The binder covers an exposed strand of the target, a lasso peptide biosynthesis B2 protein from Phenylobacterium sp., along with the helices and loops around it. It is a 67-residue minibinder that pairs its third strand with the target's, backbone to backbone, while its helix, second strand and loops reach the surfaces on either side.

Target sequence: MMTPLAARVHGATVGSDLVFLDVARDAYVCLAGAAEAGRLCDGGAQIEIADRALHDTLEQAGLIGEIAIARHMAPLAARELGRLRAPVAPTDVLGGLTMTWASAAARRYQAPFADLIGWAQHRPWGPHDPMAEPCDRAIAVVTRFQRRWPWAVGRGLCLHRAFLLLTLLRQARCDAAWVFGVRTYPFEAHCWLQIGATVLDDPLTRLTAYTPLMTA

Starting binder: MDEYPPVRIVFEDNDDDNDDRVRAYVDQNGLRILVMIGNSFDRSPRERRRRMRRIVRERFGLTVRDR

Modelled complex:
């Protein structure tokens, strides 16, 4: 029986496990071995459940709902932008101090995860283009960000880094997809930015361990 | 009675990028469940732990024990 995932819940199959991200609660839920009893379908918008125990668990946890909402995923990461190893200029140090201030301000005003994702999804562009390639403006933004970020004090989670970079890209009128992925054994979550299949600020080799489950 | 632990919450210090994610391990309906939080710009690890206890109680109806 096919059942919709809840409106703000995203899922993926990782090996024999089912993993969900509940955006409203800012929580990942991993059900070990549950892929035998449940299969994600319809692009991740629905789940086919064969086991009453799995159904009851998903329902009690608020992970299934009544209305199917389409899920759109960025293409699998296939390329990366290179990392710069250039000498640091004084303007890069000043830029890092500015990022420190912006990072500290973001932490103090505490945006809930759901609000960050809502902001990311509220875009003036159409659906993300899977064939897109980074334009010169996007490359310039990422290059400056990477040169300046090591000088930022109080650096946060991958979420914080990705959010700041996405903000800078949007100021330059560049669209990028914010991708969230998970791995198991050990269970970890990571997020990153893509334009088409090009990863902007992560080595591709790191991302091969992660299974994407949400694109904002 | 608490002869079998219903929930185990682990607070992990992660030196990499100050990633203070909180995990809860739940056994329910014959399933082994891991819940993890830490995407938010929470003000403190204490707020993150409070949120996890709330999630576990509301979604799984279980008494939370700290480790």
């Amino acid at each position: 029986m096919m059942t919709p995932l809840a409106a703000r819940v995203h899922g993926a199959t990782v090996g024999s496990d089912l993993v969900f991200l509940d955006v409203a609660r800012d929580a990942y839920v991993c059900l070990a071995g549950a892929a035998e009893a449940g299969r994600l379908c319809d692009g991740g918008a629905q789940i086919e459940i064969a086991d009453r125990a799995l159904h009851d668990t998903l329902e009690q946890a608020g992970l299934i709902g009544e209305i199917a909402i389409a899920r759109h995923m960025a293409p699998l990461a296939a390329r990366e932008l290179g990392r710069l190893r250039a000498p640091v200029a004084p303007t890069d140090v000043l830029g890092g101090l500015t990022m420190t201030w912006a990072s500290a301000a973001a932490r103090r005003y505490q945006a809930p995860f759901a609000d960050l994702i809502g902001w990311a999804q509220h875009r003036p562009w159409g659906p993300h283009d899977p064939m897109a390639e980074p334009c010169d403006r996007a490359i310039a933004v990422v290059t400056r960000f990477q040169r300046r970020w090591p000088w930022a004090v109080g650096r946060g989670l991958c979420l914080h880094r990705a959010f700041l970079l996405l903000t800078l890209l949007r100021q330059a009128r560049c669209d990028a997809a914010w991708v969230f992925g998970v791995r198991t054994y050990p269970f970890e979550a990571h997020c990153w930015l893509q334009i088409g299949a090009t990863v902007l600020d992560d080595p591709l080799t790191r991302l091969t361990a992660y299974t994407p489950l949400m694109t904002a | 009675m608490d002869e079998y632990p219903p929930v185990r919450i682990v607070f992990e210090d992660n030196d990499d990028d100050n990633d203070d994610r909180v995990r809860a391990y739940v056994d329910q309906n014959g399933l082994r469940i891991l819940v993890m939080i830490g995407n938010s710009f929470d003000r403190s690890p204490r707020e993150r732990r409070r949120r996890m206890r709330r999630i576990v109680r509301e979604r799984f109806g279980l008494t939370v024990r700290d480790r």

All structures and effects on binding described here come from computation, and none is measured. Each mutant is built on, and compared with, the best design so far, called the incumbent. Changes are always in the binder.

## Mutant 1: positions 29 and 34

With N29->R and L34->I, predicted affinity increases. In the loop before the third strand, binder N29 hydrogen bonds to target T57. The longer arginine instead lies against target A53 and D56 and hydrogen bonds to Q60, and its charge plausibly suits the acidic D56. Binder I34 keeps leucine's backbone pairing with target C30 and its contact with F187. Arginine looks the likelier contributor, but neither change is tested alone. Both carry forward.

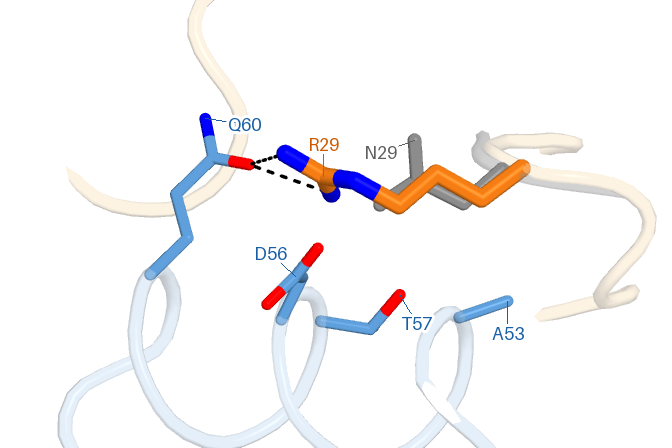
N29->R beside target A53, D56, T57 and Q60, with the old side chain gray, the new one orange and target residues blue. Each close-up shows one of several predicted models, with close polar atoms joined by dashes; the text follows the consensus of the predictions, so the two can differ.

## Mutant 2: positions 23 and 41

R23->A with F41->T decreases predicted affinity sharply. In the incumbent, second-strand R23 hydrogen bonds to the backbone of target F187 and forms a salt bridge with E188, while binder loop residue F41 nestles among target A106, Q110, L116, L159 and H160. The mutant cannot be placed reliably. Shortening both side chains may remove two supports at once, and the incumbent stays.

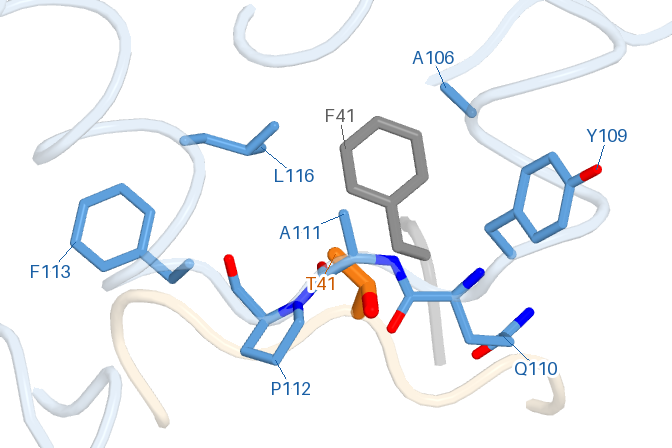
F41->T overlaid on the incumbent's pose, near target A106, Q110, F113 and L116.

## Mutant 3: positions 23 and 63

R23->K and T63->E leave predicted affinity essentially unchanged. Lysine keeps the hydrogen bond to the backbone of target F187 and rests against that residue, but gives up the E188 salt bridge, which suggests the bridge is dispensable. Binder loop position 63 makes no lasting contact either way. Neither change is kept.

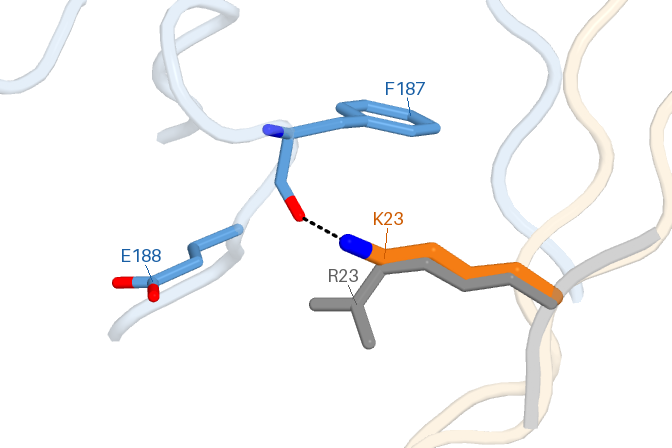
R23->K beside target F187 and E188.

## Mutant 4: positions 29 and 41

Combining R29->E with F41->Y brings a large decrease in predicted affinity. No dependable bound structure emerges, so any explanation rests on the old contacts. Glutamate would put a negative charge beside target D56, and tyrosine would add a hydroxyl to the partly nonpolar site around target L116 and L159. Either could hurt, and both are dropped.

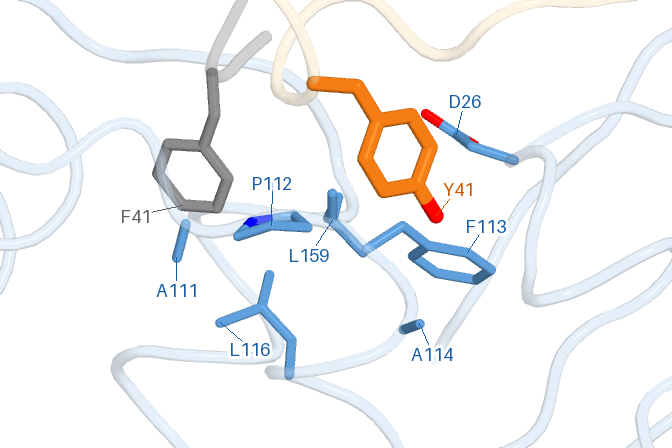
F41->Y superimposed on the incumbent's pose, near target D26, F113, L116 and L159.

## Mutant 5: positions 15 and 59

After D15->I and R59->M, predicted affinity increases. On the binder's helix, R59 touches target A61 but sits near the similarly charged target R25. Methionine fits against target R25, V29, A61 and L63, and its backbone hydrogen bonds to that of A61. It probably relieves repulsion while filling a nonpolar patch. Binder I15, at a loop position previously out of steady contact, only grazes target E188, though its share cannot be separated. Elsewhere, binder F41 loses touch with target A106 and L116. This mutant becomes the incumbent.

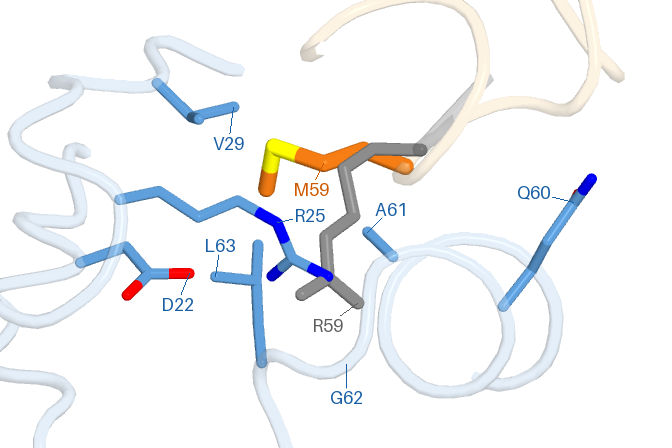
R59->M among target R25, V29, A61 and L63.

## Mutant 6: positions 16, 36, 55 and 59

D16->E, M36->F, I55->M and M59->T together decrease predicted affinity greatly. Threonine retains only target A61 from the patch methionine fills, a likely cost. On the third strand, F36 still meets target Y28 and F187 but loses E188. Helix residue M55 reaches target R25 as well as A27, and binder E16 stays unengaged. The salt bridge from binder E58 to target R25 also disappears. The incumbent stands.

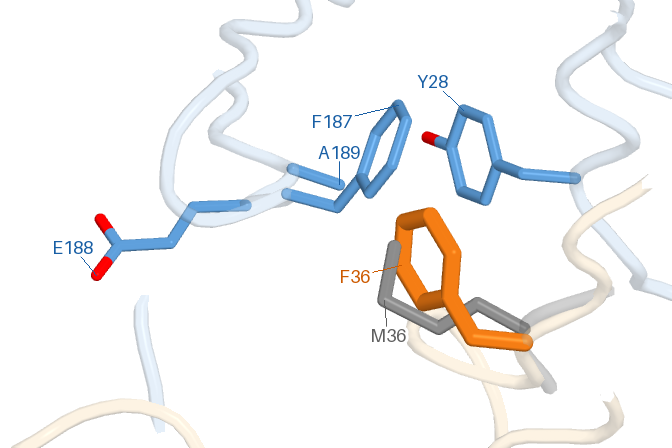
M36->F with target Y28, F187, E188 and A189.

## Mutant 7: positions 23 and 32

With R23->Y and R32->Y, predicted affinity decreases steeply, and the pair is discarded. The incumbent's R23 hydrogen bonds to the backbone of target F187, and its R32 pairs with target A32 along the strand. Rigid rings may fit poorly where flexible, positive side chains sit, but the mutant's placement is too uncertain to show which site suffers.

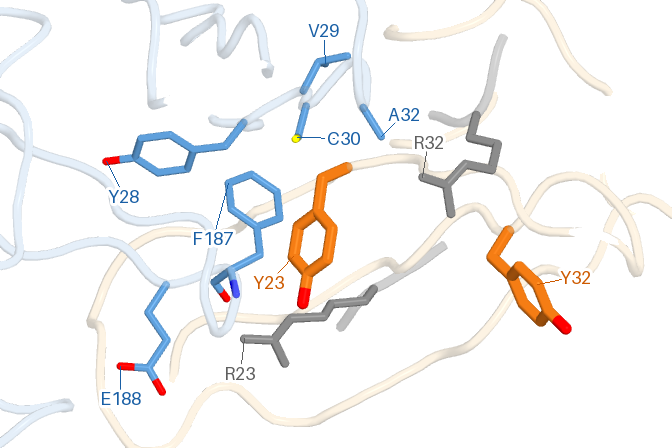
R23->Y and R32->Y laid over the incumbent's pose, near target C30, A32, F187 and E188.

## Mutant 8: positions 19, 29, 42 and 59

The changes are D19->N, R29->H, D42->N and M59->N, and predicted affinity decreases markedly. The binder shifts on the target. Histidine keeps target A53 but loses D56 and the hydrogen bonds that the incumbent's arginine makes to T57 and Q60. Binder N59 hydrogen bonds to target R25 yet abandons V29 and L63, again suggesting that a short polar residue serves this patch badly. Binder loop positions 19 and 42 lose their contacts with target G156 and Q110, the latter already faint. Nothing carries forward.

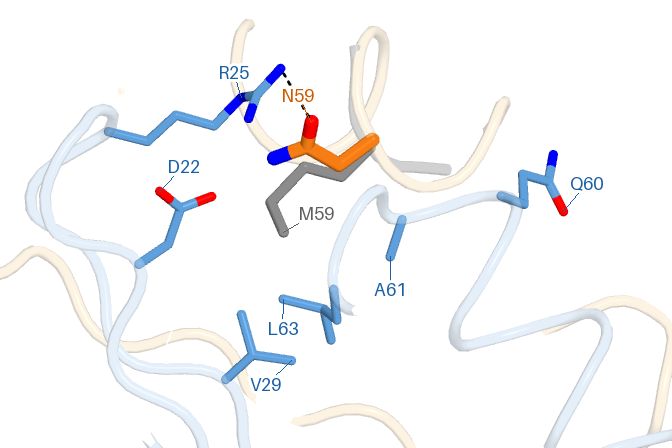
M59->N among target R25, V29, A61 and L63.

## Mutant 9: positions 41 and 51

F41->E plus R51->K makes little difference to predicted affinity. Glutamate touches target L157 in place of the ring's L159 and H160, so an aromatic side chain appears unnecessary here. On the binder's helix, lysine keeps the salt bridge to target D26 without arginine's hydrogen bonds to the backbone of R25 and D26. Charge may be the main requirement at 51. The incumbent is retained.

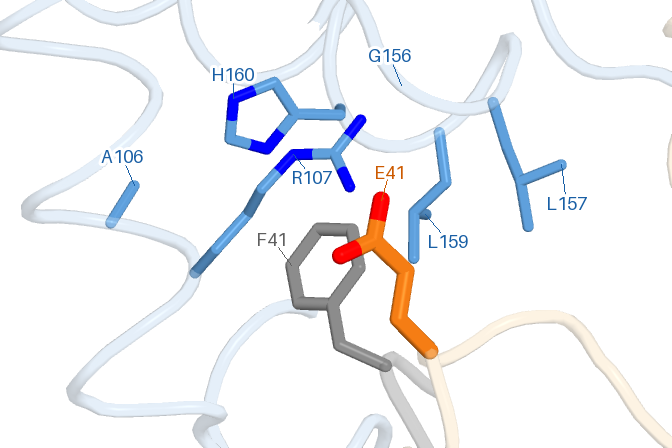
F41->E near target L157, L159 and H160.

## Mutant 10: positions 29 and 36

R29->N and M36->Y produce a large decrease in predicted affinity and are set aside. There is no trustworthy model of this complex. Asparagine would give up arginine's reach along the target helix, but the starting design docks with it, so suspicion also falls on tyrosine. Its ring may not fit where methionine bends among target Y28, F187 and E188.

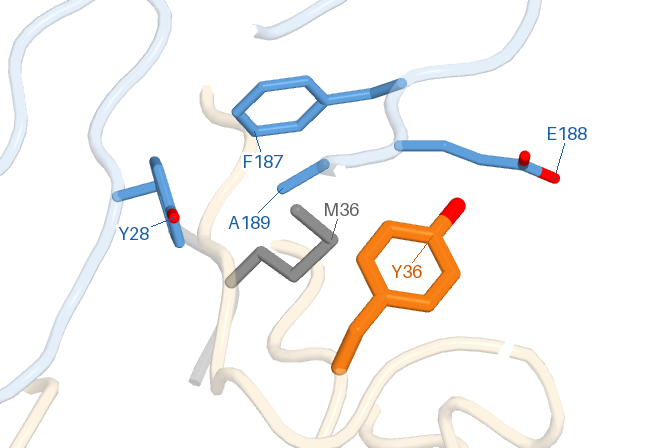
M36->Y placed on the incumbent's pose, with target Y28, F187, E188 and A189.

## Mutant 11: positions 41 and 48

With F41->E and R48->Q, predicted affinity holds roughly level. Glutamate again trades target L159 and H160 for L157, and binder helix position 48 has no persistent contact before or after. This supports the idea that the phenylalanine is replaceable, but the incumbent stays.

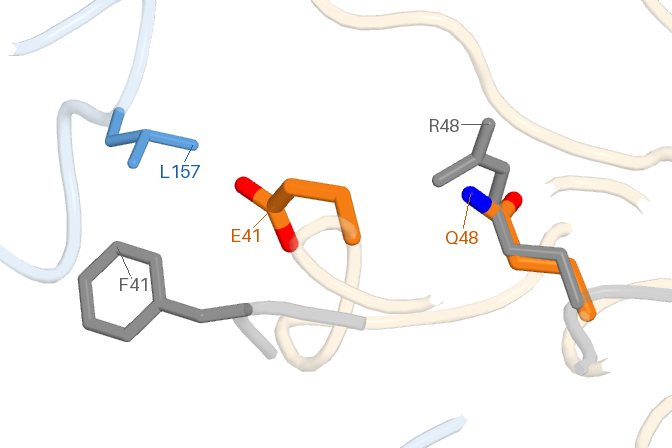
F41->E and R48->Q with target L157, the old binder overlaid on the new pose.

## Mutant 12: positions 15, 21, 38 and 59

I15->V, R21->A, G38->L and M59->E decrease predicted affinity severely. The binder finds no convincing position, and there are several suspects. Glutamate would bring charge to the patch at target V29 and L63, and alanine could lose binder R21's contact with target A189. Leucine adds bulk where a loop glycine skims target D26. Valine replaces a residue only marginally in contact. None is kept.

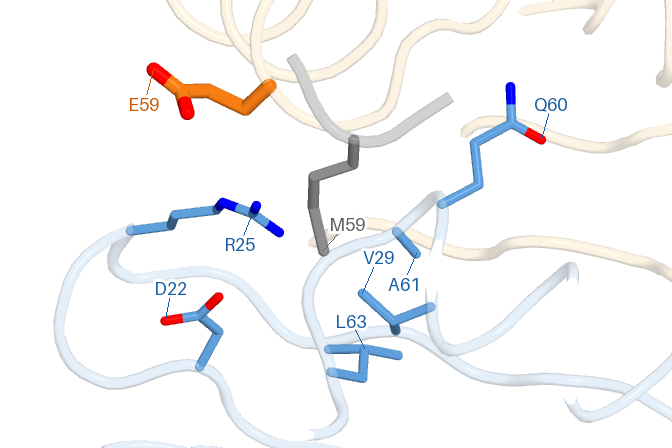
M59->E with target D22, R25, V29, A61 and L63.

## Mutant 13: positions 41 and 55

Pairing F41->E with I55->L leaves predicted affinity about where it is. Binder E41 gives up target L159 and H160, this time hydrogen bonding through its backbone to Q110. On the helix, leucine leans on target R25 where isoleucine meets A27, apparently an even exchange. The incumbent remains.

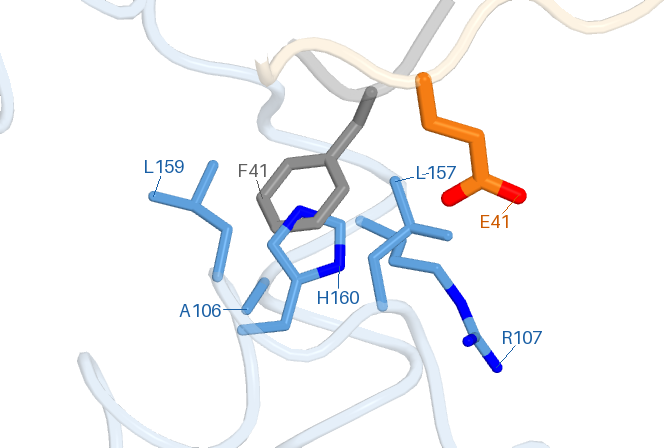
F41->E near target A106, R107, L157, L159 and H160.

## Mutant 14: positions 14 and 51

N14->S and R51->K have no appreciable effect on predicted affinity. Serine gives an unengaged loop position a hydrogen bond to target E188, and nearby binder D16 gains a salt bridge to target R206. Lysine again holds target D26 by charge while losing the bonds to the backbone. The gains may offset the losses, or these polar contacts may be worth little in competition with water. Neither change is adopted.

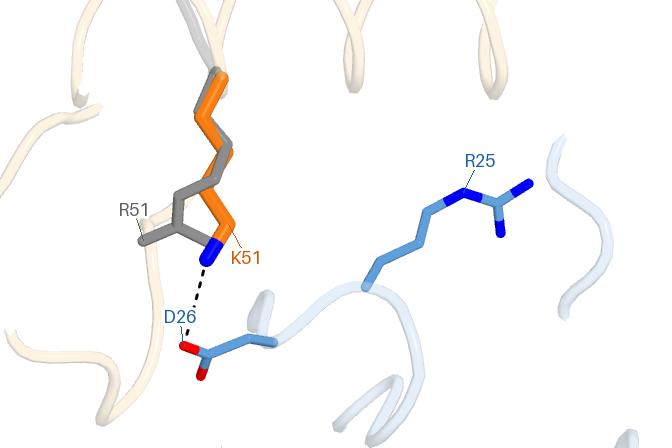
R51->K beside target R25 and D26.

## Mutant 15: positions 16, 23, 34 and 51

Under D16->E, R23->K, I34->V and R51->K, predicted affinity is about the same. Each change preserves chemical character, which probably explains the tolerance. Binder K23 still bonds to the backbone of target F187, binder V34 keeps target C30 and F187, and binder K51 keeps its salt bridge to target D26. The new glutamate just brushes target R206. The incumbent is unchanged.

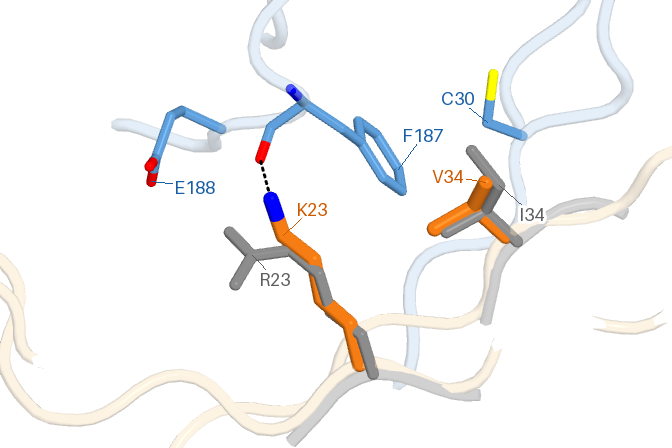
I34->V and R23->K with target C30, F187 and E188.

## Mutant 16: positions 16 and 35

D16->W with V35->W decreases predicted affinity substantially. Loop residue W16, like the aspartate, finds no stable partner. On the third strand, V35 lightly touches target A27 and Y28, whereas tryptophan presses on V29. Meanwhile binder R29 loses target A53, D56 and T57, so the added bulk may disturb the neighboring fit. Both changes are dropped.

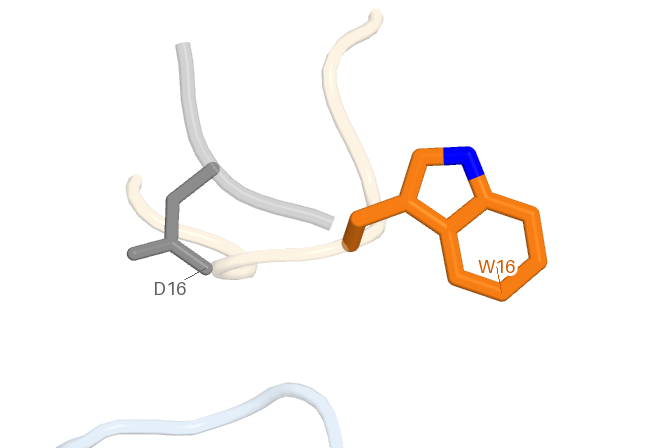
D16->W with the old binder overlaid on the new pose and no target residue near enough to draw.

## Mutant 17: positions 6, 23, 28 and 41

With P6->H, R23->K, Q28->L and F41->E, predicted affinity increases. Binder E41 leaves target L159 and H160 for Q110 and P112, and its loop rearranges. Binder S40 now lies against target F113 and hydrogen bonds to its backbone, while binder N39 loses its bonds to target D26 and Y28. Lysine keeps the bond to target F187 and adds packing there.

K23 and E41 have each appeared in neutral mutants, so the gain may depend on their combination or on the other changes. Yet first-strand H6 makes no steady contact, and second-strand L28, like glutamine, only skims target T57 and Q60. Replacing proline might steady the binder's sheet, but the contacts do not settle the cause. All four changes are kept.

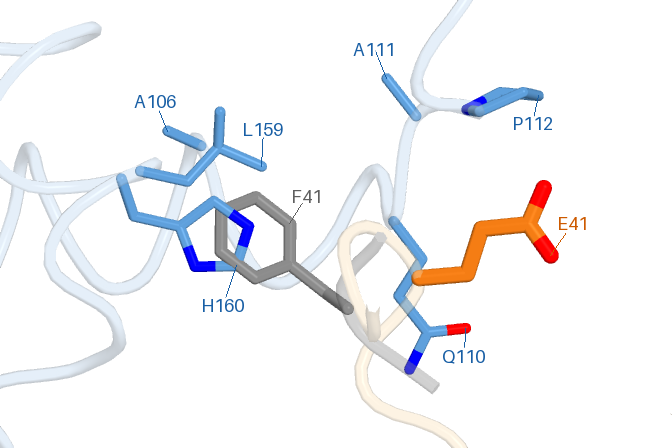
F41->E with target A106, Q110, A111, P112, L159 and H160.

## What the target wants

Mutant 17 is the best design overall, with predicted affinity far above the start. It carries P6->H, D15->I, R23->K, Q28->L, N29->R, L34->I, F41->E and R59->M.

Final binder: MDEYPHVRIVFEDNIDDNDDRVKAYVDLRGLRIIVMIGNSEDRSPRERRRRMRRIVREMFGLTVRDR

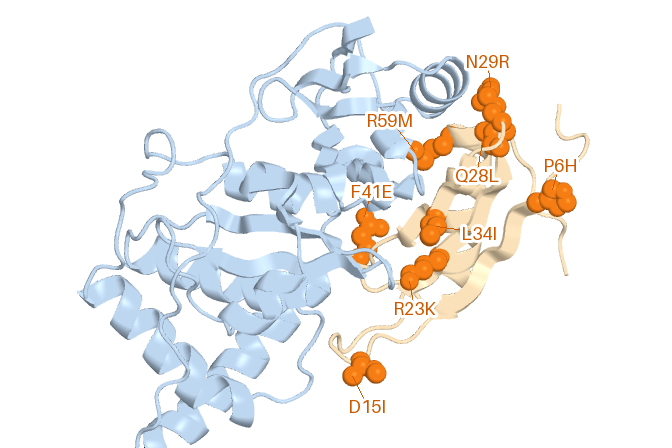
The whole final complex, with the target pale blue, the binder pale orange and side chains that differ from the start as orange spheres.

The predictions favor a binder strand whose positions 32, 34 and 36 pair with the backbone of target A32, C30 and Y28, with an aliphatic residue at 34 and methionine at 36 against target F187. Flanking it, they favor arginine at binder 29, along the target helix from A53 to Q60, and methionine at binder 59, in the patch formed by target R25, V29, A61 and L63. Arginine or lysine serves at binder 23, bonding to the backbone of target F187, and at binder 51, pairing with target D26. Binder 41 accepts phenylalanine or glutamate, with different contacts.

The modelled results argue against short polar or charged residues at binder 59, replacing arginine at 29, alanine or tyrosine at 23, and aromatic bulk at 32, 35 or 36. Threonine and tyrosine at 41 also appear only in mutants with much lower predicted affinity. Every mutant combines changes, so these preferences are inferences from the overall pattern.